The target was an AraC effector-binding domain-containing protein from Archaea, shown here as a sequence that may be only one domain of it. The binder was a 94-residue minibinder.

Target sequence: MDYMEVRLERLETMRALYAHALSETPEEDAASKVRGWAEPRGLLDEGSGARHFGRNTYPTNDPEPHGYESYITIGPDMETEDSLEIREIPGGLYAALRFKGLENITEAWGRIHGWIEESEYEKVDWRRGEHGWVNGYEEHLNPREESQSEWVFDLWIQLKE

Starting design: MEIPDELREAIRRHAEAVERGSPEAPALKWEARVAAYDLFAEHDLVPIPAVVEVGKRKVRKDPELKALLREVGQRMLNAGLDVPEARILLALAE

Predicted structure:
């Protein structure tokens, strides 16, 4: 898998544990909530197959606080409870781009959007979510890694078919 | 091409609240910021600084859109809405 190259990939619809945070550190805060539900259920274990997604909610603030949504996928057969927040990541065709290092995230977003703009494809539009406007997803591929420069992400933007 | 009615109304409501010194002004400012996203969504524009240059290329090809974004961004600023969304609208229309 080459870094900073756009690819086309189809995702299945995925159910996920979900949280939103609006704070000075919303990525950490939202992730903490979903991890709190995920850990007792084995979803953080090596080999569980759980995938970790997130995205900013808009408008954002400058300076903080700002908003973030965090997702940890659950299997199709996992039983749910009223105390859990569950949402879907929609299946369909996506443009995807893998990159390494959190410091490269701004360049990566510019590259995937630029690629789509020069392509024959149209993005699925911004949509109004529960906590603001949303677009695209960031998938953290190595969530147990502590060093931000070693983090590996996939960016995902759904395309109209 | 015209300013969306909801955004026009949100700008007006905020301006009136500021003029009266209403405690609702901060909430109305937020509503105007949210309403600007209808415009971004309608024209498939991404109001993120990292992606503004991509958007400029698209807007440059559409003089009516360019004029609309400039008008809306300026109207927001003139109404006291010095917010990131207004600045991004003006940047897209450069």
């Amino acid at each position: 898998m080459d870094y900073m190259e756009v690819r086309l990939e189809r995702l299945e619809t995925m159910r996920a544990l979900y949280a939103h945070a609006l704070s000075e550190t919303p990525e950490e805060d939202a992730a903490s909530k979903v991890r709190g539900w995920a850990e007792p259920r084995g979803l953080l274990d090596e080999g569980s197959g759980a995938r970790h997604f997130g995205r900013n909610t808009y408008p954002t603030n400058d300076p903080e606080p700002h908003g973030y949504e965090s997702y940890i996928t659950i299997g199709p057969d996992m039983e749910t409870e009223d105390s859990l927040e569950i949402r879907e990541i929609p299946g369909g065709l996506y443009a995807a781009l893998r990159f390494k290092g959190l410091e490269n995230i701004t360049e990566a977003w510019g590259r995937i959007h630029g690629w789509i703009e020069e392509s024959e494809y149209e993005k699925v539009d911004w949509r109004r979510g529960e906590h603001g406007w949303v677009n695209g997803y960031e998938e953290h591929l190595n969530p147990r890694e502590e060093s931000q420069s070693e983090w590996v992400f996939d960016l995902w933007i759904q395309l109209k078919e | 091409m015209e300013i969306p009615d909801e955004l026009r109304e949100a700008i007006r409501r905020h301006a009136e609240a500021v003029e009266r010194g209403s405690p609702e002004a901060p909430a109305l400012k937020w509503e105007a910021r949210v309403a600007a996203y209808d415009l971004f969504a309608e024209h498939d524009l991404v109001p993120i600084p990292a992606v503004v240059e991509v958007g400029k290329r698209k807007v440059r090809k559409d003089p009516e859109l360019k004029a609309l974004l400039r008008e809306v961004g300026q109207r927001m600023l003139n109404a006291g809405l010095d917010v990131p969304e207004a600045r991004i609208l003006l940047a897209l229309a450069e």

Every structure and every binding outcome on this page was computed, not measured, so each is to be read as a prediction.

The starting design sat across a target surface made of a loop at Y58 to N61, a helix running from T106 to E117, a loop at K123 to W126, and a strand carrying W133. Binder helix 2 covered the first loop: W30, R33, V34 and Y37 all lay against target P59, and R33 added hydrogen bonds to T60 and N61. The binder loop from D44 to A50 crossed the middle, with D44 in a salt bridge to target K123. Helix 3 met the target helix through V51, V54 and K58, while R57 paired with target E118.

This design was the first parent sequence. Each mutant was compared with the parent sequence of the moment and replaced it only if predicted to bind better.

## D38Y

This change swapped an aspartate in binder helix 2 for tyrosine. D38 had made no steady contact with the target.

D38Y appeared to impair binding to the target, a plain loss by prediction, and the parent sequence stayed as it was. In the model Y38 lay against target R127, and the neighbouring Y37 gained a hydrogen bond to the backbone of target W133. These extra contacts did not pay off, and the contacts alone don't say why.

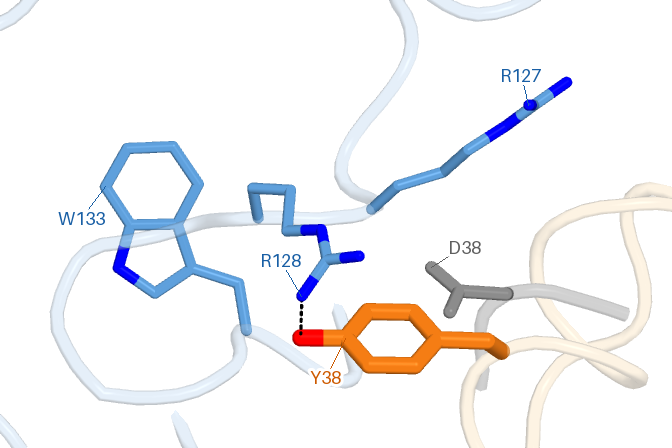
Close-up of D38Y near target residues R127, R128 and W133, with the old side chain in gray, the new one in orange and the target in blue. Here and below, any dashes link polar atoms that lie close in one sampled model; the text counts only contacts that most of the models share.

## V34Y/D38M

Two changes were made together in binder helix 2. V34 had rested on target P59; D38 had touched nothing steadily.

Against the target, V34Y/D38M made for a worse binder, by a plain predicted margin, and was not kept. Y34 moved its contact from P59 to target Y58, and M38 still found no partner. A likely factor is that tyrosine was too bulky for valine's place beside the proline, but the two changes weren't separated.

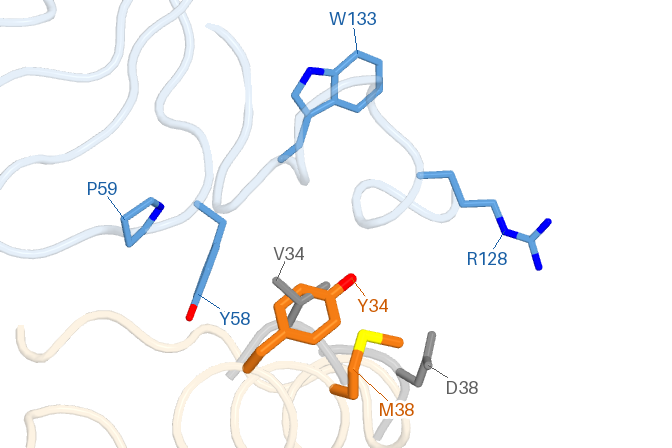
Close-up of V34Y/D38M near target residues Y58, P59, R128 and W133.

## W30M/P47Q

W30, in binder helix 2, had covered target P59 with its broad aromatic ring. P47, in the binder loop, had no steady contact. The changes put methionine and glutamine there.

A quick pass on W30M/P47Q: it seemed to hurt predicted binding, plainly, so the parent sequence stood. M30 still reached P59, Q47 only grazed target T60, and binder K29 and K58 gained salt bridges to target E64 and E117. Losing the flat aromatic face against proline may have outweighed those gains, though P47Q could have contributed.

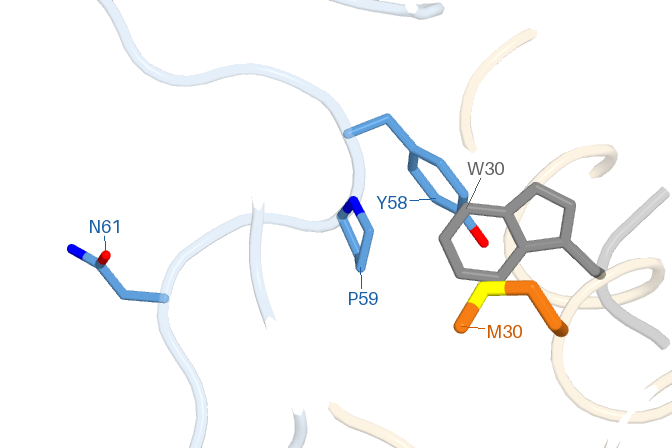
Close-up of W30M near target residues Y58, P59 and N61.

## V34I/A41P

V34 had rested on target P59. A41, further along binder helix 2, had only light contact with target D125, W126 and W133. The changes were to isoleucine and proline.

The model said V34I/A41P weakened the interface with the target, and by a large margin. The mutant was dropped. It gave no binding arrangement that could be trusted, so there were no new contacts to read. Proline tends to disrupt helices, which makes A41P a reasonable suspect, but the pair was never split.

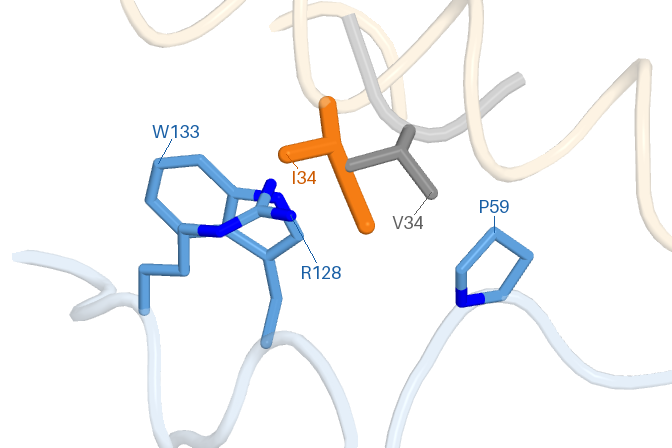
Close-up of V34I, laid onto the earlier design's pose, near target residues P59, R128 and W133.

## L45F/P47K

Both changes fell in the binder loop, at positions with no steady target contact: leucine to phenylalanine, and proline to lysine.

Predicted binding strength for L45F/P47K seemed lower than for the parent sequence, a plain drop, and the mutant was set aside. Yet it gained contacts: the backbone of F45 bonded to target W126, while K47 lay on target Y58 and bonded to the backbone of T60. Binder R57 lost its salt bridge to target E118, which may explain part of the drop.

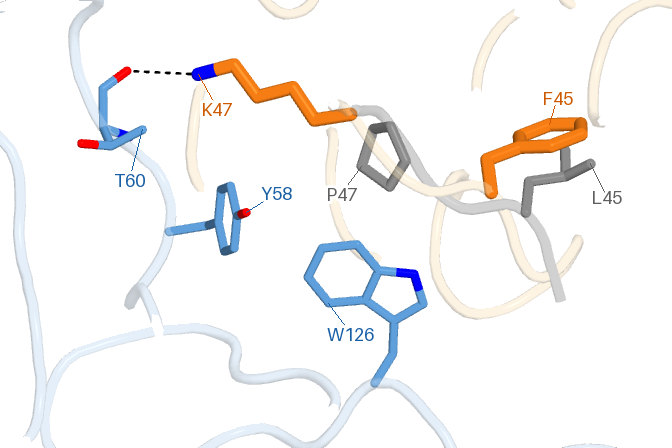
Close-up of L45F/P47K near target residues Y58, T60 and W126.

## D44G

D44, at the start of the binder loop, had held target K123 through a salt bridge. The change to glycine removed that side chain and its charge.

Carrying D44G, the binder was, in relation to the parent sequence, improved in predicted binding by a plain margin. It became the new parent sequence. G44 still met K123, now through a hydrogen bond from its own backbone. That suggests the acidic side chain wasn't essential here, though the swap of contacts doesn't explain the gain.

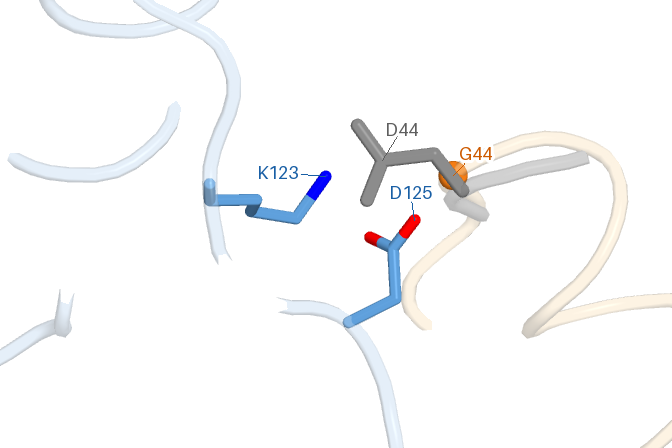
Close-up of D44G near target residues K123 and D125.

## Y37R

Y37, in binder helix 2, lay among target Y58, P59 and W133. This change put a long, positively charged arginine there.

Y37R appeared to impair binding to the target severely, by prediction, and the parent sequence was retained. No dependable placement on the target came out of the model. The probable reason is that a charged side chain is a poor substitute for an aromatic ring among aromatic residues and proline.

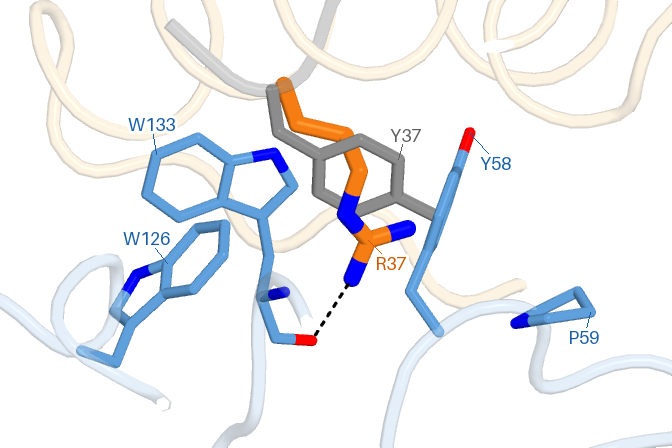
Close-up of Y37R near target residues Y58, P59, W126 and W133.

## R33Y/A41H

R33 had done three jobs from binder helix 2: it rested on target P59, bonded to the backbone of T60 and bonded to N61. A41 had lain against target W133. The changes brought in tyrosine and histidine.

Against the target, R33Y/A41H made for a much worse binder in the predictions, and it was discarded. The mutant had no reliable docked position. Losing arginine's polar reach to T60 and N61 is one plausible cause; a larger residue at 41 is another.

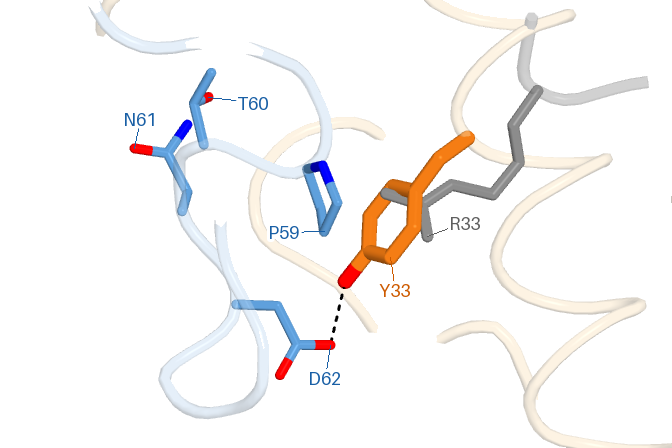
Close-up of R33Y near target residues P59, T60, N61 and D62.

## W30Y

This change tested W30 alone, replacing the tryptophan over target P59 with a smaller aromatic residue.

A quick pass on W30Y: it seemed to hurt predicted binding, again plainly, and the parent sequence carried on. Y30 kept the contact with P59. Tyrosine's smaller ring system probably covered the proline less fully, so keeping the same partner was not enough.

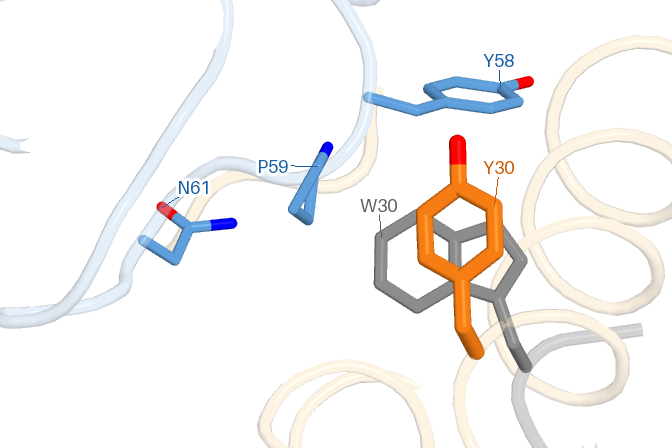
Close-up of W30Y near target residues Y58, P59 and N61.

## V54L

V54, in binder helix 3, had sat against target G114 and E117. The change to leucine made the side chain slightly larger while keeping it greasy.

The model said V54L weakened the interface with the target, by a large margin, so it was not adopted. The whole binder shifted. L54 now met target H113 and G114 but not E117, and binder D38 lost its contact with target W133. The added bulk was probably hard to fit against the target helix.

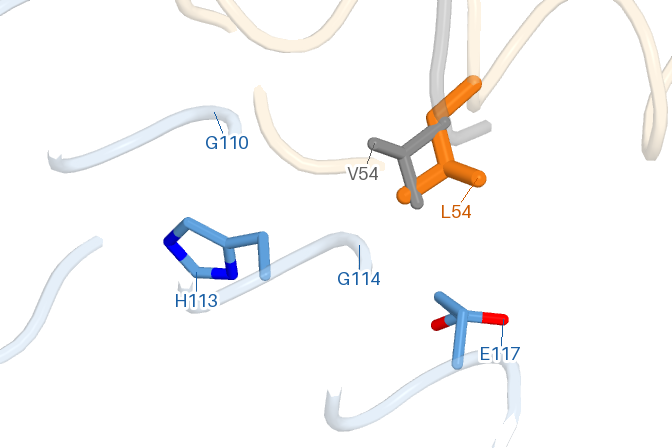
Close-up of V54L near target residues G110, H113, G114 and E117.

## F40M/L45Q

F40, in binder helix 2, made no steady target contact. L45, in the binder loop, gave a backbone hydrogen bond to target W126. The changes were to methionine and glutamine.

Predicted binding strength for F40M/L45Q seemed far lower than for the parent sequence, which was left unaltered. Q45 kept the backbone bond to W126, and M40 still touched nothing steadily. The contacts don't account for the loss or show which change caused it.

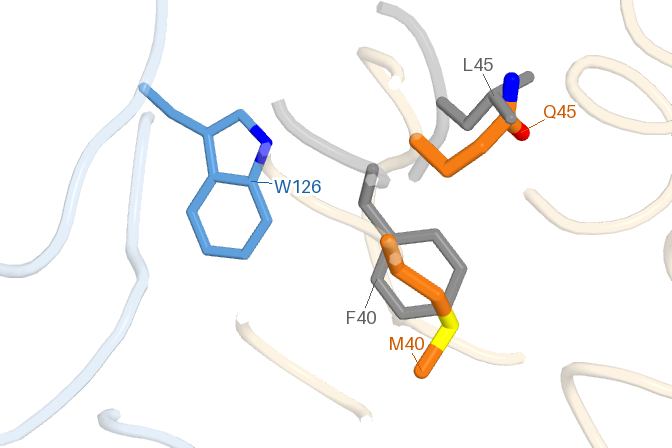
Close-up of F40M/L45Q near target residue W126.

## Y37F/V51M

Y37 had lain against target Y58, P59 and W133, and V51, in binder helix 3, against target H113. Phenylalanine kept the ring at 37 but dropped its hydroxyl; methionine lengthened the side chain at 51.

Carrying Y37F/V51M, the binder was, in relation to the parent sequence, badly impaired in predicted binding, and it went no further. No trustworthy pose emerged. The lost hydroxyl and the longer side chain are both possible causes, and the result can't choose between them.

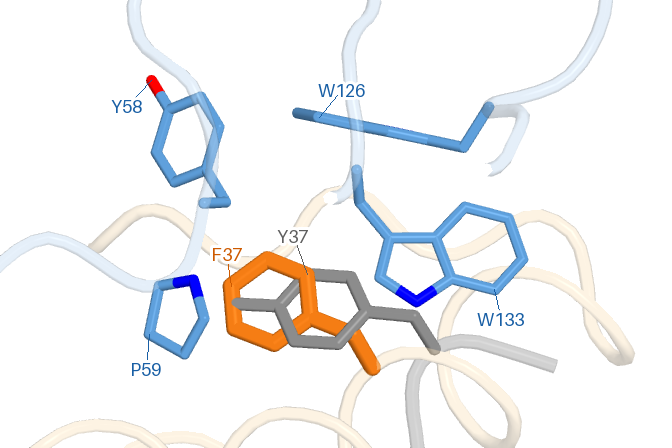
Close-up of Y37F near target residues Y58, P59, W126 and W133.

## K58S

K58, in binder helix 3, had lain along target E117. Serine is shorter and carries no charge.

K58S appeared to impair binding to the target, plainly rather than drastically in the predictions, and the parent sequence remained. S58 did form a hydrogen bond with E117. Even so, a small neutral residue gave up the positive charge that suits an acidic partner, which is the likely reason.

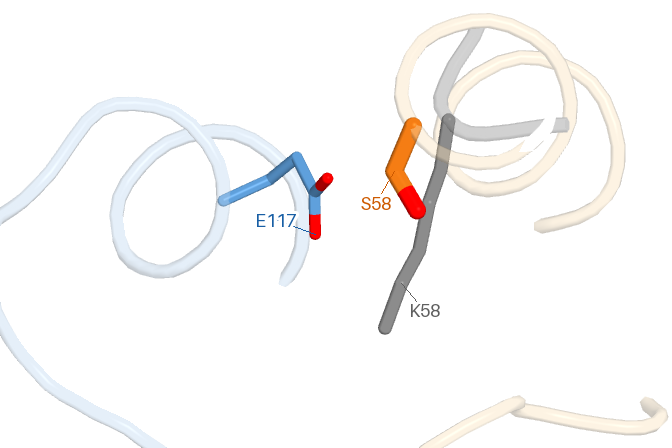
Close-up of K58S near target residue E117.

## F40R

This change put a charged arginine at F40, the helix 2 position without steady target contact.

Against the target, F40R made for a much worse binder by prediction, and it was rejected. The model offered no believable pose. Because F40 didn't work through the target, it may instead have helped hold the binder's own helices together, a role ill suited to a charged residue.

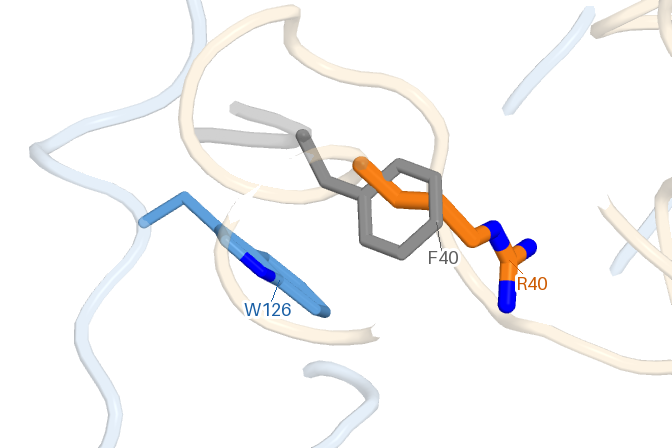
Close-up of F40R near target residue W126.

## F40M

Here methionine replaced F40 on its own, with L45 left in place.

A quick pass on F40M: it seemed to hurt predicted binding badly, so the parent sequence was kept. M40 made no steady target contact, and binder D38 gained a hydrogen bond to target W133. A flexible, non-aromatic side chain may support the binder's interior less well than phenylalanine, though the target contacts can't show this.

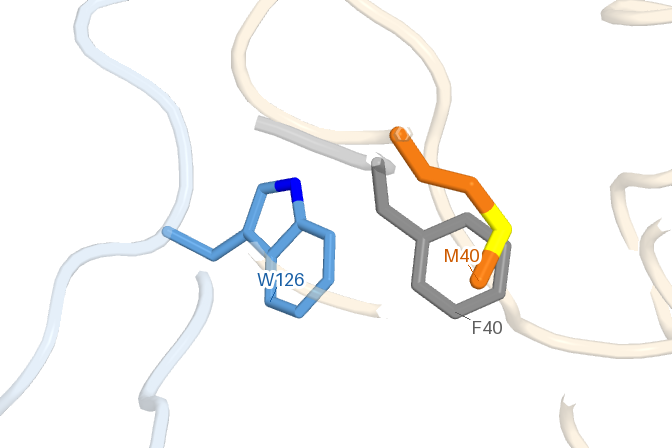
Close-up of F40M near target residue W126.

## A50G/D62N

A50, in the binder loop, had rested on target T106. D62, in a loop further along, had no steady target contact. The changes trimmed the first to glycine and made the second neutral.

The model said A50G/D62N strengthened the interface with the target, a plain gain, and it became the new parent sequence. G50 had only slight contact with target T106 and G110, and N62 had none that lasted. Binder K58 gained a salt bridge to target E117, which may have helped. The two changes share the credit.

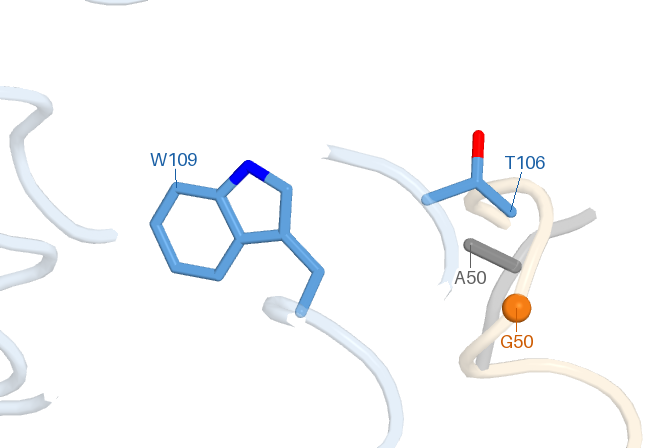
Close-up of A50G near target residues T106 and W109.

## Y37W

Y37 now lay among target Y58, P59, W126 and W133. This change kept an aromatic residue but made it larger.

Predicted binding strength for Y37W seemed lower than for the parent sequence, by a plain margin, and the change was not taken up. W37 kept Y58, P59 and W133 but lost W126. Binder V34 lost its backbone bond to W133, and P47 its contact with W126. The larger ring system probably disturbed its neighbours.

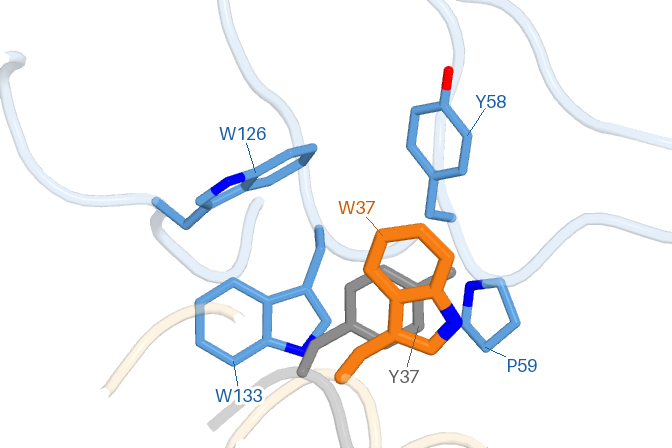
Close-up of Y37W near target residues Y58, P59, W126 and W133.

## Where it ended

The best design overall was the starting sequence with D44G, A50G and D62N. It was predicted to bind far better than the start.

Final design: MEIPDELREAIRRHAEAVERGSPEAPALKWEARVAAYDLFAEHGLVPIPGVVEVGKRKVRKNPELKALLREVGQRMLNAGLDVPEARILLALAE

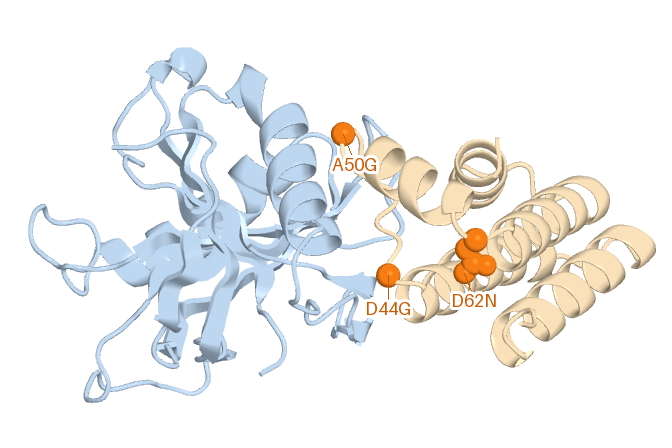
The whole final complex, with the target in pale blue, the binder in pale orange and the side chains that differ from the start as orange spheres.

## What this target wants from a binder

The predictions favored a helix laid over the target's Y58 to N61 loop, with a broad aromatic residue over P59. Tryptophan at binder position 30 did better than tyrosine, and better than methionine in a paired mutant. Position 37 favored tyrosine: arginine and tryptophan both lost, as did phenylalanine alongside V51M. Arginine at 33 suited T60 and N61, and valine at 34 suited P59, but both were tested only in pairs, so those lessons are softer.

Against the target helix, position 54 favored compact valine over leucine, and position 58 favored a positive lysine facing E117. Near K123, glycine at 44 was preferred to aspartate. Small glycine at 50 came with D62N, so its own value is unknown.

Some positions seemed to matter without steady target contact. Phenylalanine at 40 was worth keeping, and tyrosine at 38 was worth avoiding. The predictions also counselled against charge at 37, extra bulk at 54, and judging a change by its new contacts alone, since several mutants gained contacts and still lost.